Scientist: A histidine flanked by glycines and prolines stands out in a loop of our target, a DUF6265 domain-containing protein. The binder is an antibody Fv.

Target sequence: MEKKRWFNSSLVLLLLSLSYSLPAYSQARAADAYMLNKLNGTWVMSTRRSTIIETWTQQNDSTWTGKTWRVVKNDSTLQQSVMLVKRGEELFFIPEYEGDPGHPARLKLRVLKPIGFVAEDLANDFPKKITYRFKDDRHLDARVEGARDGTIQEYIFNYQKQ

Starting design: VH: QVQLQQPGAELVKPGASVKLSCKASGYNFTFHNMHWVKQRPGRGLEWIGRIYPGYGYTAYNEKFKSKATLQVDKPSSTAYMQLSSLTSEDSAVYYCARFVPGFFPFYDYWGQGTTLTVSS VL: QAVVTQESALTTSPGETVTLTCRSSTGKVRLAHGPNWVQEKPDHLFTGLIGGTDIRNPGVPARFSGSLIGDKAALTITGGQTEDEAIYFCALRYGDDWVFGGGTKLTVL

Here is the predicted structure of the unmutated complex.
Amino acid sequence: MEKKRWFNSSLVLLLLSLSYSLPAYSQARAADAYMLNKLNGTWVMSTRRSTIIETWTQQNDSTWTGKTWRVVKNDSTLQQSVMLVKRGEELFFIPEYEGDPGHPARLKLRVLKPIGFVAEDLANDFPKKITYRFKDDRHLDARVEGARDGTIQEYIFNYQKQ
Amino acid sequence: QVQLQQPGAELVKPGASVKLSCKASGYNFTFHNMHWVKQRPGRGLEWIGRIYPGYGYTAYNEKFKSKATLQVDKPSSTAYMQLSSLTSEDSAVYYCARFVPGFFPFYDYWGQGTTLTVSS
Amino acid sequence: QAVVTQESALTTSPGETVTLTCRSSTGKVRLAHGPNWVQEKPDHLFTGLIGGTDIRNPGVPARFSGSLIGDKAALTITGGQTEDEAIYFCALRYGDDWVFGGGTKLTVL
């Protein structure tokens, strides 16, 4: 009776150790990278002062490129370029901001599902977290979050597919 | 609170070199480009260059490529600008300024400037 | 090589609207130049106001606005106040480089 209890107590401690390891793993599998193909095409958001256009192209099985443009009348400027890449078992969202060159960022995907994805690098000030949510085949919400001096900063894009 | 601390003044002789410092505090030093700007009376502001402290990437105004060298010391969160072969034309106030990343990047915090006097 | 040109001085009164301009020697100022506006108050006190043509920095009063007007970038102060007396610089991006204007001294009488 006592030996049986000791054995069970040892098994419980080992299982608890393994349980503490499980919450750290990612919900973004490289095998699910094909879900990113829903980005492909042109996404448009009109505002009072401008039009925001984001284009996505799959370059190969491991790479998608995005570009975000601001358009006012006949004038345009590139705001952001993104390389979204599969590297081994991991997926990375790698943005560059045209007005701030030489500021590399590399956000690891933490969630990848048919309804969207989340990428983070919590050590960054900006960007810290991005969220892309496919509301349906024609509507995409993108959210880019950062922190500056302890204050949350965010950019929200409510896109419609062209 | 974000601060960029610069020495108030430097006095140096022509032909020498000087290393101006800009100590950053209150934010993640490695994430923000640091710009350097020269001010002389009646001449406005001149952009010298920038450095990204995370990887040491630099860009320079062509006018200053042979004059200025930008560096950082990450452990001390300090940006440096070395000015070489000093002449009276280098007498000015020199600012460091933080450049904020984002879709619409901008200058926000500036040091109070170092007044460099090049005099025999 | 580009030169950025601003009015050397302007005068306004409290409550009035004033517009400062920023011209590029290369031609029309466009979104890609990323017009930035910076305020200098006495004792070398610099504050960034606007980036990306018309985006106010956090904490900047709503009376400051940026725009493109004709071939120039513009800073408009709507309902100016006595504390707005300062020197205002614009900066334009050319590739990876920035060029500052000579600054406009705004007097509020």

Colleague: Structures and outcomes here are computed rather than measured, with each effect drawn from a comparison of predicted interfaces. Numbering is sequential along each chain. Binder residues carry VH or VL, and the others are the target's.

Scientist: The first trial puts isoleucine in place of VH Tyr55, which rests against target Pro104 from CDR-H2. What happens?

Colleague: Predicted binding is greatly reduced. Isoleucine only grazes Gly102 and Pro104, and packing of VH Arg50 on Pro101 and VH Phe99 on Asp100 is lost. A flat ring probably suits the proline better than a branched chain does.

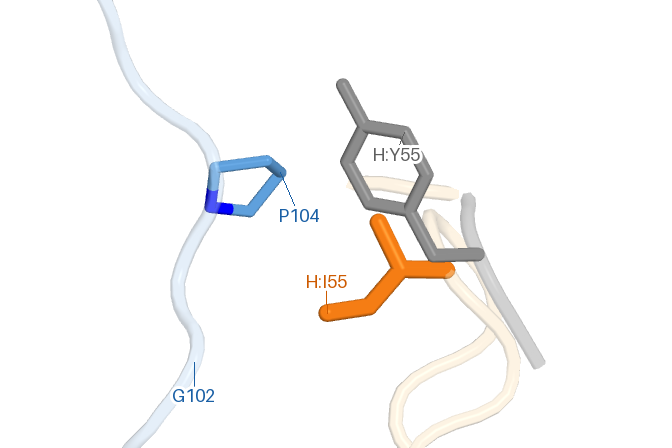
Isoleucine in place of VH Tyr55 near Gly102 and Pro104, with the old side chain gray, the new one orange and target residues blue. Each close-up shows one of several predicted models, with close polar atoms joined by dashes; the text follows the consensus of the predictions, so the two can differ.

Scientist: What about phenylalanine in place of VL Leu31? In CDR-L1, the leucine touches target Val72, Asp75, Ser76 and Thr77, and its backbone hydrogen-bonds to Asp75.

Colleague: That sharply reduces predicted binding. The variant cannot be placed reliably, so contacts offer no explanation, though the ring may be too bulky here.

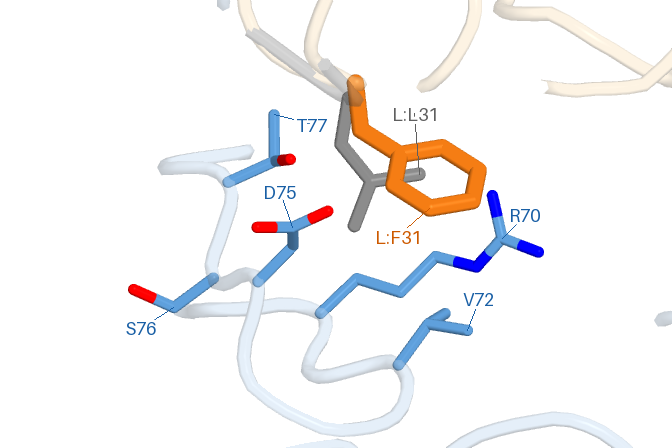
Phenylalanine in place of VL Leu31, with target Val72, Asp75, Ser76 and Thr77.

Scientist: VH Asn33 in CDR-H1 hydrogen-bonds to target Asp100 and the backbone of Pro101. How does histidine fare in its place?

Colleague: Predicted binding is much reduced, with no dependable pose to inspect. Perhaps the short amide fits a spacing that the ring cannot match.

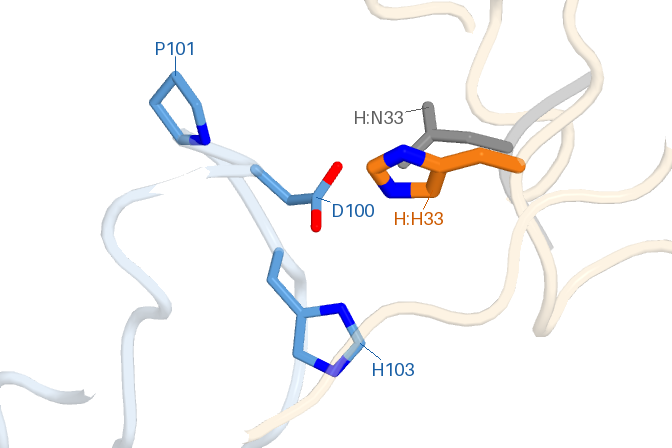
Histidine in place of VH Asn33, with target Asp100, Pro101 and His103.

Scientist: In CDR-H3, take asparagine in place of VH Phe99, which packs against target Asp100, and isoleucine in place of VH Phe106, which brushes Arg148.

Colleague: Together they reduce predicted binding by a wide margin. The pose is uncertain here too. Removing aromatic bulk might unsettle the loop, but neither mutation can be blamed individually.

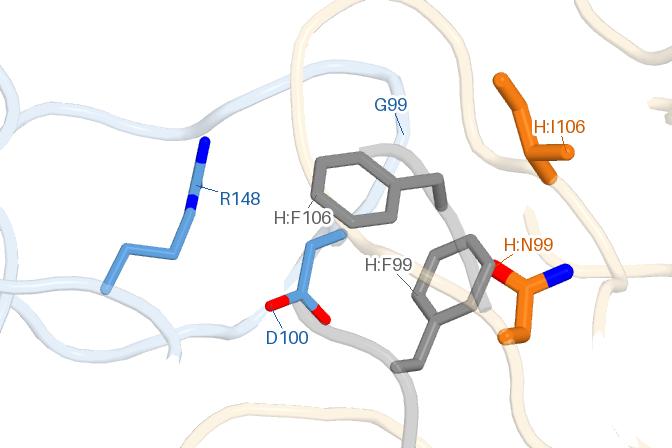
Asparagine in place of VH Phe99 and isoleucine in place of VH Phe106, with target Gly99, Asp100 and Arg148.

Scientist: And phenylalanine in place of VH Val100, a CDR-H3 residue lying against target Arg148?

Colleague: Predicted binding is greatly improved, and this replaces the start as the best design so far. The ring still contacts Arg148, while VH Asp108 gains packing and a salt bridge with that arginine. The broader surface may hold Arg148 where the carboxylate can reach it, apparently outweighing lost contacts of VH Phe31 with Asp125 and VH Tyr57 with Gly102.

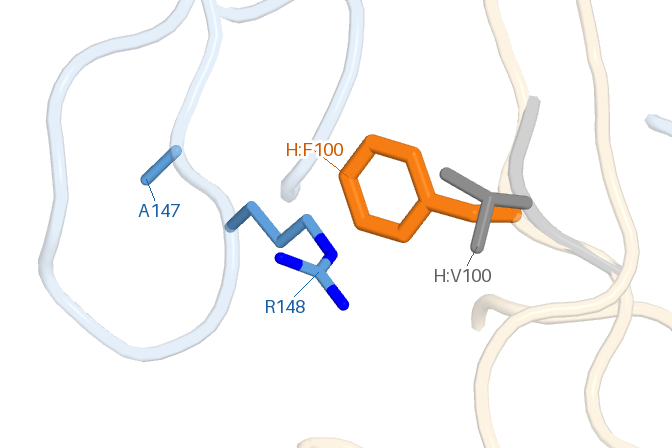
Phenylalanine in place of VH Val100, with target Ala147 and Arg148.

Scientist: Next door, VH Pro101 sits against target His103 and Phe126. What does asparagine do in its place?

Colleague: It reduces predicted binding, so proline stays. Asparagine only skims Tyr97, Asp100, His103 and Phe126. Despite some new contacts elsewhere, VH Asn33 loses its bond to target Pro101 and VH Asp108 its packing on Arg148. Proline likely supplies both a nonpolar surface and a stiffer loop.

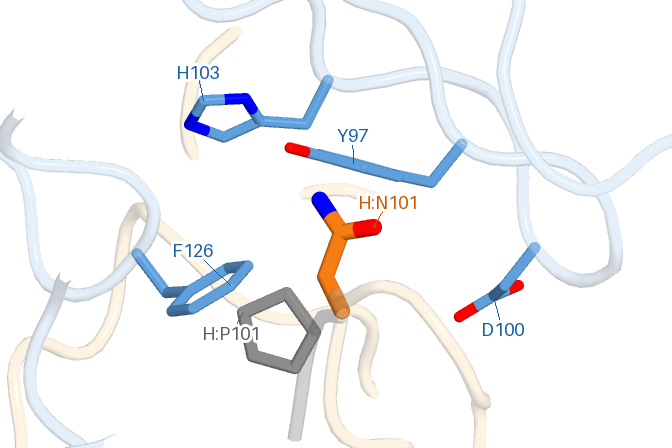
Asparagine in place of VH Pro101, with target Tyr97, Asp100, His103 and Phe126.

Scientist: Consider glutamine in place of VH Asn33, the partner of target Asp100 and Pro101, with tryptophan in place of VL Gly52, which now just reaches Arg70 from CDR-L2.

Colleague: The result is a large reduction in predicted binding. Tryptophan touches Gly99 and bonds to Arg70 through its own backbone. Glutamine keeps the Asp100 bond but loses Pro101, as does VH Arg50, and VH Phe31 loses its bond to His103. The longer amide may displace this target loop, although the tryptophan could also be responsible.

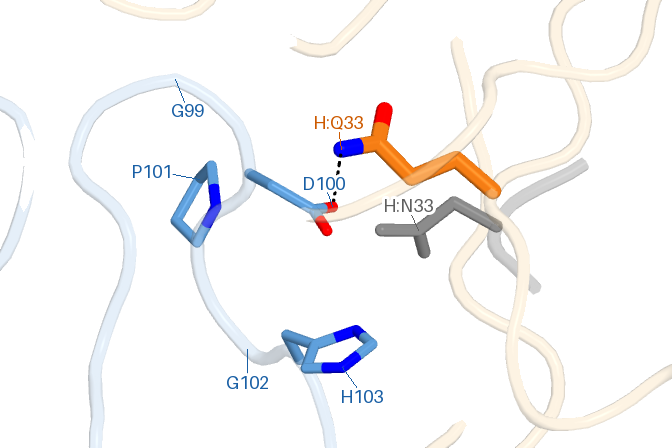
Glutamine in place of VH Asn33, with the target loop from Gly99 to His103.

Scientist: VH Arg98 in CDR-H3 forms a salt bridge with target Asp149 but lies near the similarly charged Arg148. What happens with alanine in its place?

Colleague: Predicted binding is strongly reduced. Alanine makes no lasting contact and the binder shifts, gaining contacts with Gly102 and Asp125 while CDR-H3 loses some packing on Asp100 and Phe126. The salt bridge seems to be worth more than any relief from repulsion.

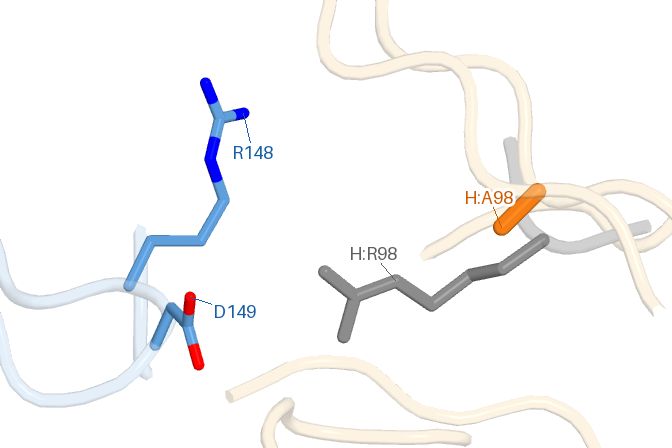
Alanine in place of VH Arg98, with target Arg148 and Asp149.

Scientist: How about tyrosine in place of both VL Gly34 in CDR-L1 and VL Ile55 in CDR-L2? Neither old residue consistently touches the target.

Colleague: Predicted binding is improved, and both join VH Phe100 in the best design so far. VL Tyr34 lies against Thr77 and Gly99 and hydrogen-bonds to the Leu78 backbone, while VL Tyr55 grazes Gln153 and Tyr155. VH Tyr109 also gains a bond to Asp149. The contacts suggest that VL Tyr34 fills unused space, but the mutations' contributions are not separated.

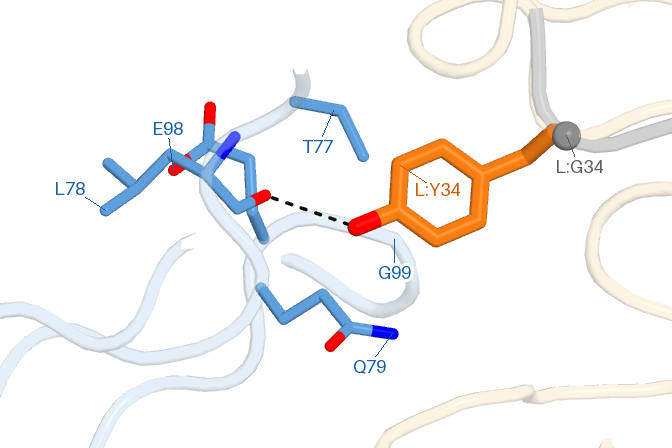
Tyrosine in place of VL Gly34, with target Thr77, Leu78 and Gly99.

Scientist: Back in CDR-H3, what about leucine in place of VH Phe104, which leans on target Arg70 and Tyr155?

Colleague: That leaves predicted binding about unchanged, so it is not adopted. Leucine makes only glancing contact with Arg70, Gln79 and Tyr155, suggesting that close packing here adds little.

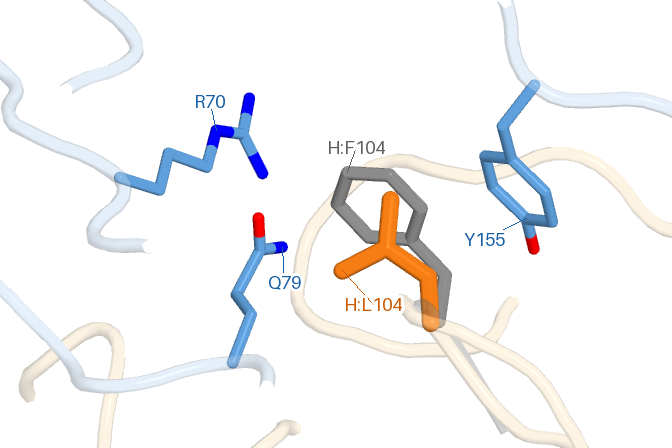
Leucine in place of VH Phe104, with target Arg70, Gln79 and Tyr155.

Scientist: And histidine in place of that same VH Phe104?

Colleague: Again predicted binding is essentially unchanged, and phenylalanine stays. Histidine preserves the packing on Arg70 and Tyr155, and VH Phe103 picks up Thr68. The position appears to tolerate both aliphatic and polar aromatic side chains.

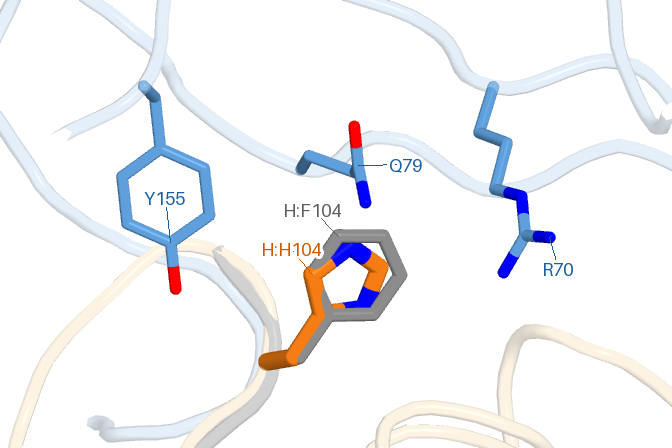
Histidine in place of VH Phe104, with target Arg70, Gln79 and Tyr155.

Scientist: VH Arg50 in CDR-H2 touches target Pro101 and bonds to its backbone. What if leucine takes its place, with tyrosine in place of VH Arg98, the partner of Asp149?

Colleague: Predicted binding is heavily reduced, and no trustworthy pose emerges. Losing the salt bridge would fit the alanine result, but this trial cannot apportion the damage.

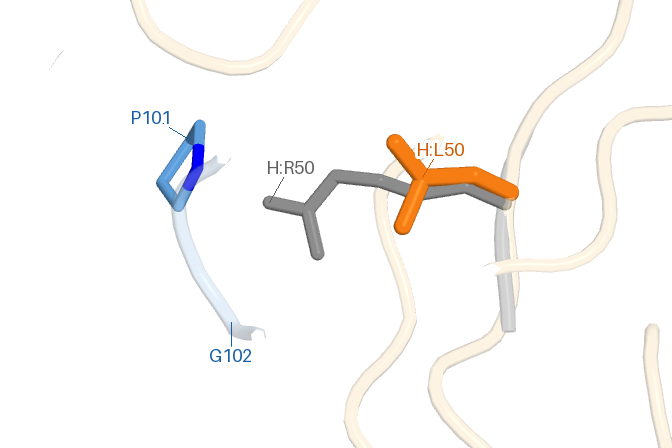
Leucine in place of VH Arg50, overlaid on the earlier design's pose, with target Pro101 and Gly102.

Scientist: What about lysine in place of VH Phe31? This CDR-H1 residue contacts target Ala123 and Asn124, and its backbone bonds to His103.

Colleague: Predicted binding stays about level, and the mutation is not kept. Lysine retains the backbone bond and the Ala123 contact and hydrogen-bonds to Asn124, while VH Asn28 lets go of Asp125. Gains and losses may cancel.

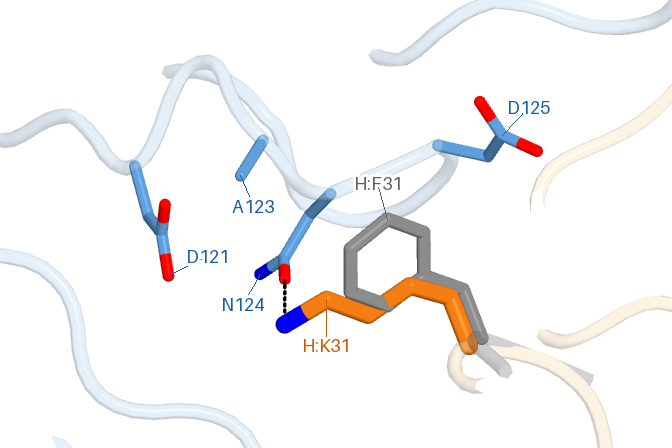
Lysine in place of VH Phe31, with target Ala123, Asn124 and Asp125.

Scientist: Take phenylalanine in place of VH Arg50, beside target Pro101, and asparagine in place of VL Tyr34, which reaches Thr77, Leu78 and Gly99.

Colleague: The pair reduces predicted binding. Phenylalanine still touches Pro101 but cannot donate the hydrogen bond, asparagine finds no stable partner, and VH Asn28 loses Asp125. Either mutation could account for the decline.

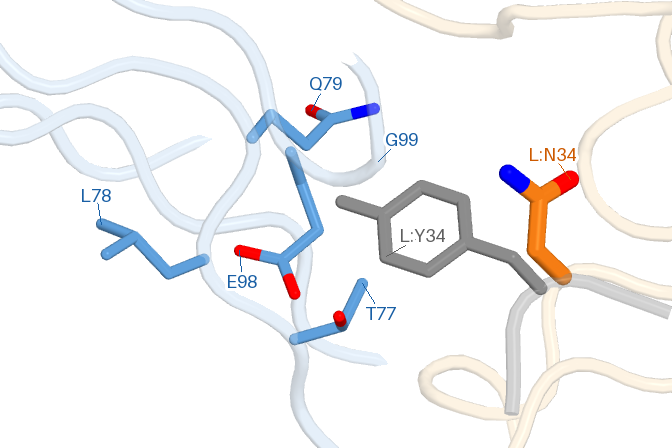
Asparagine in place of VL Tyr34, with target Thr77, Leu78 and Gly99.

Scientist: What about valine in place of VH Phe100, now against target Phe126 and Arg148, with isoleucine in place of VL Tyr55, which skims Gln153 and Tyr155?

Colleague: Restoring those starting residues greatly reduces predicted binding. Valine keeps Arg148 but not Phe126, and isoleucine has no persistent contact. VH Phe106 and VH Asp108 stop packing against Arg148, and VH His32 loses a bond to Asp125. Given the earlier single mutation, losing VH Phe100 is the likelier cause.

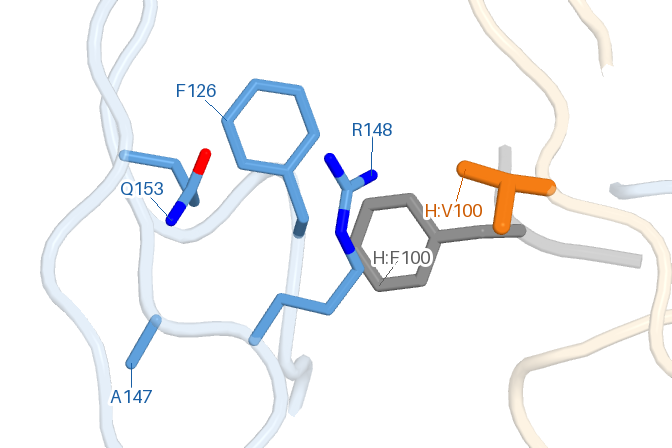
Valine in place of VH Phe100, with target Phe126, Ala147, Arg148 and Gln153.

Scientist: Which design is best overall?

Colleague: The one with phenylalanine in place of VH Val100 and tyrosine in place of both VL Gly34 and VL Ile55. Its predicted binding is greatly improved over the start, and its interface is modelled with confidence.

Final design: VH: QVQLQQPGAELVKPGASVKLSCKASGYNFTFHNMHWVKQRPGRGLEWIGRIYPGYGYTAYNEKFKSKATLQVDKPSSTAYMQLSSLTSEDSAVYYCARFFPGFFPFYDYWGQGTTLTVSS VL: QAVVTQESALTTSPGETVTLTCRSSTGKVRLAHYPNWVQEKPDHLFTGLIGGTDYRNPGVPARFSGSLIGDKAALTITGGQTEDEAIYFCALRYGDDWVFGGGTKLTVL

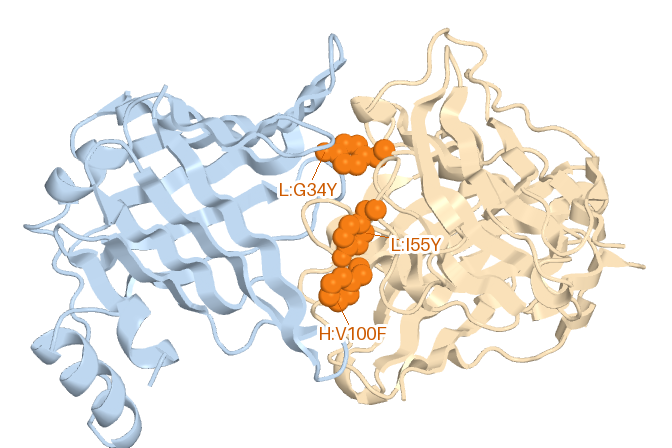
The whole final complex, with the target pale blue, the binder pale orange and side chains that differ from the start as orange spheres.

Scientist: So what does this target want from a binder?

Colleague: The predictions favor an aromatic ring at VH 100 against target Arg148 and Phe126, with complementary charges nearby: VH Asp108 for Arg148 and VH Arg98 for Asp149. They also favor proline at VH 101. VH Phe103 sits among target Tyr97, Val144, Tyr155 and Phe157, although no trial varies it.

Along the target loop from Asp100 to Pro104, the preferred design has a short amide at VH 33, a hydrogen-bonding arginine at VH 50 and tyrosine at VH 55. On the light chain, the predictions favor leucine at VL 31 and tyrosines together at VL 34 and VL 55. VH 31 and VH 104 tolerate the replacements tried.

They argue against phenylalanine at VL 31, a larger residue at VH 33, giving up VH Arg98, or removing the rings of VH Phe99 and VH Phe106 together.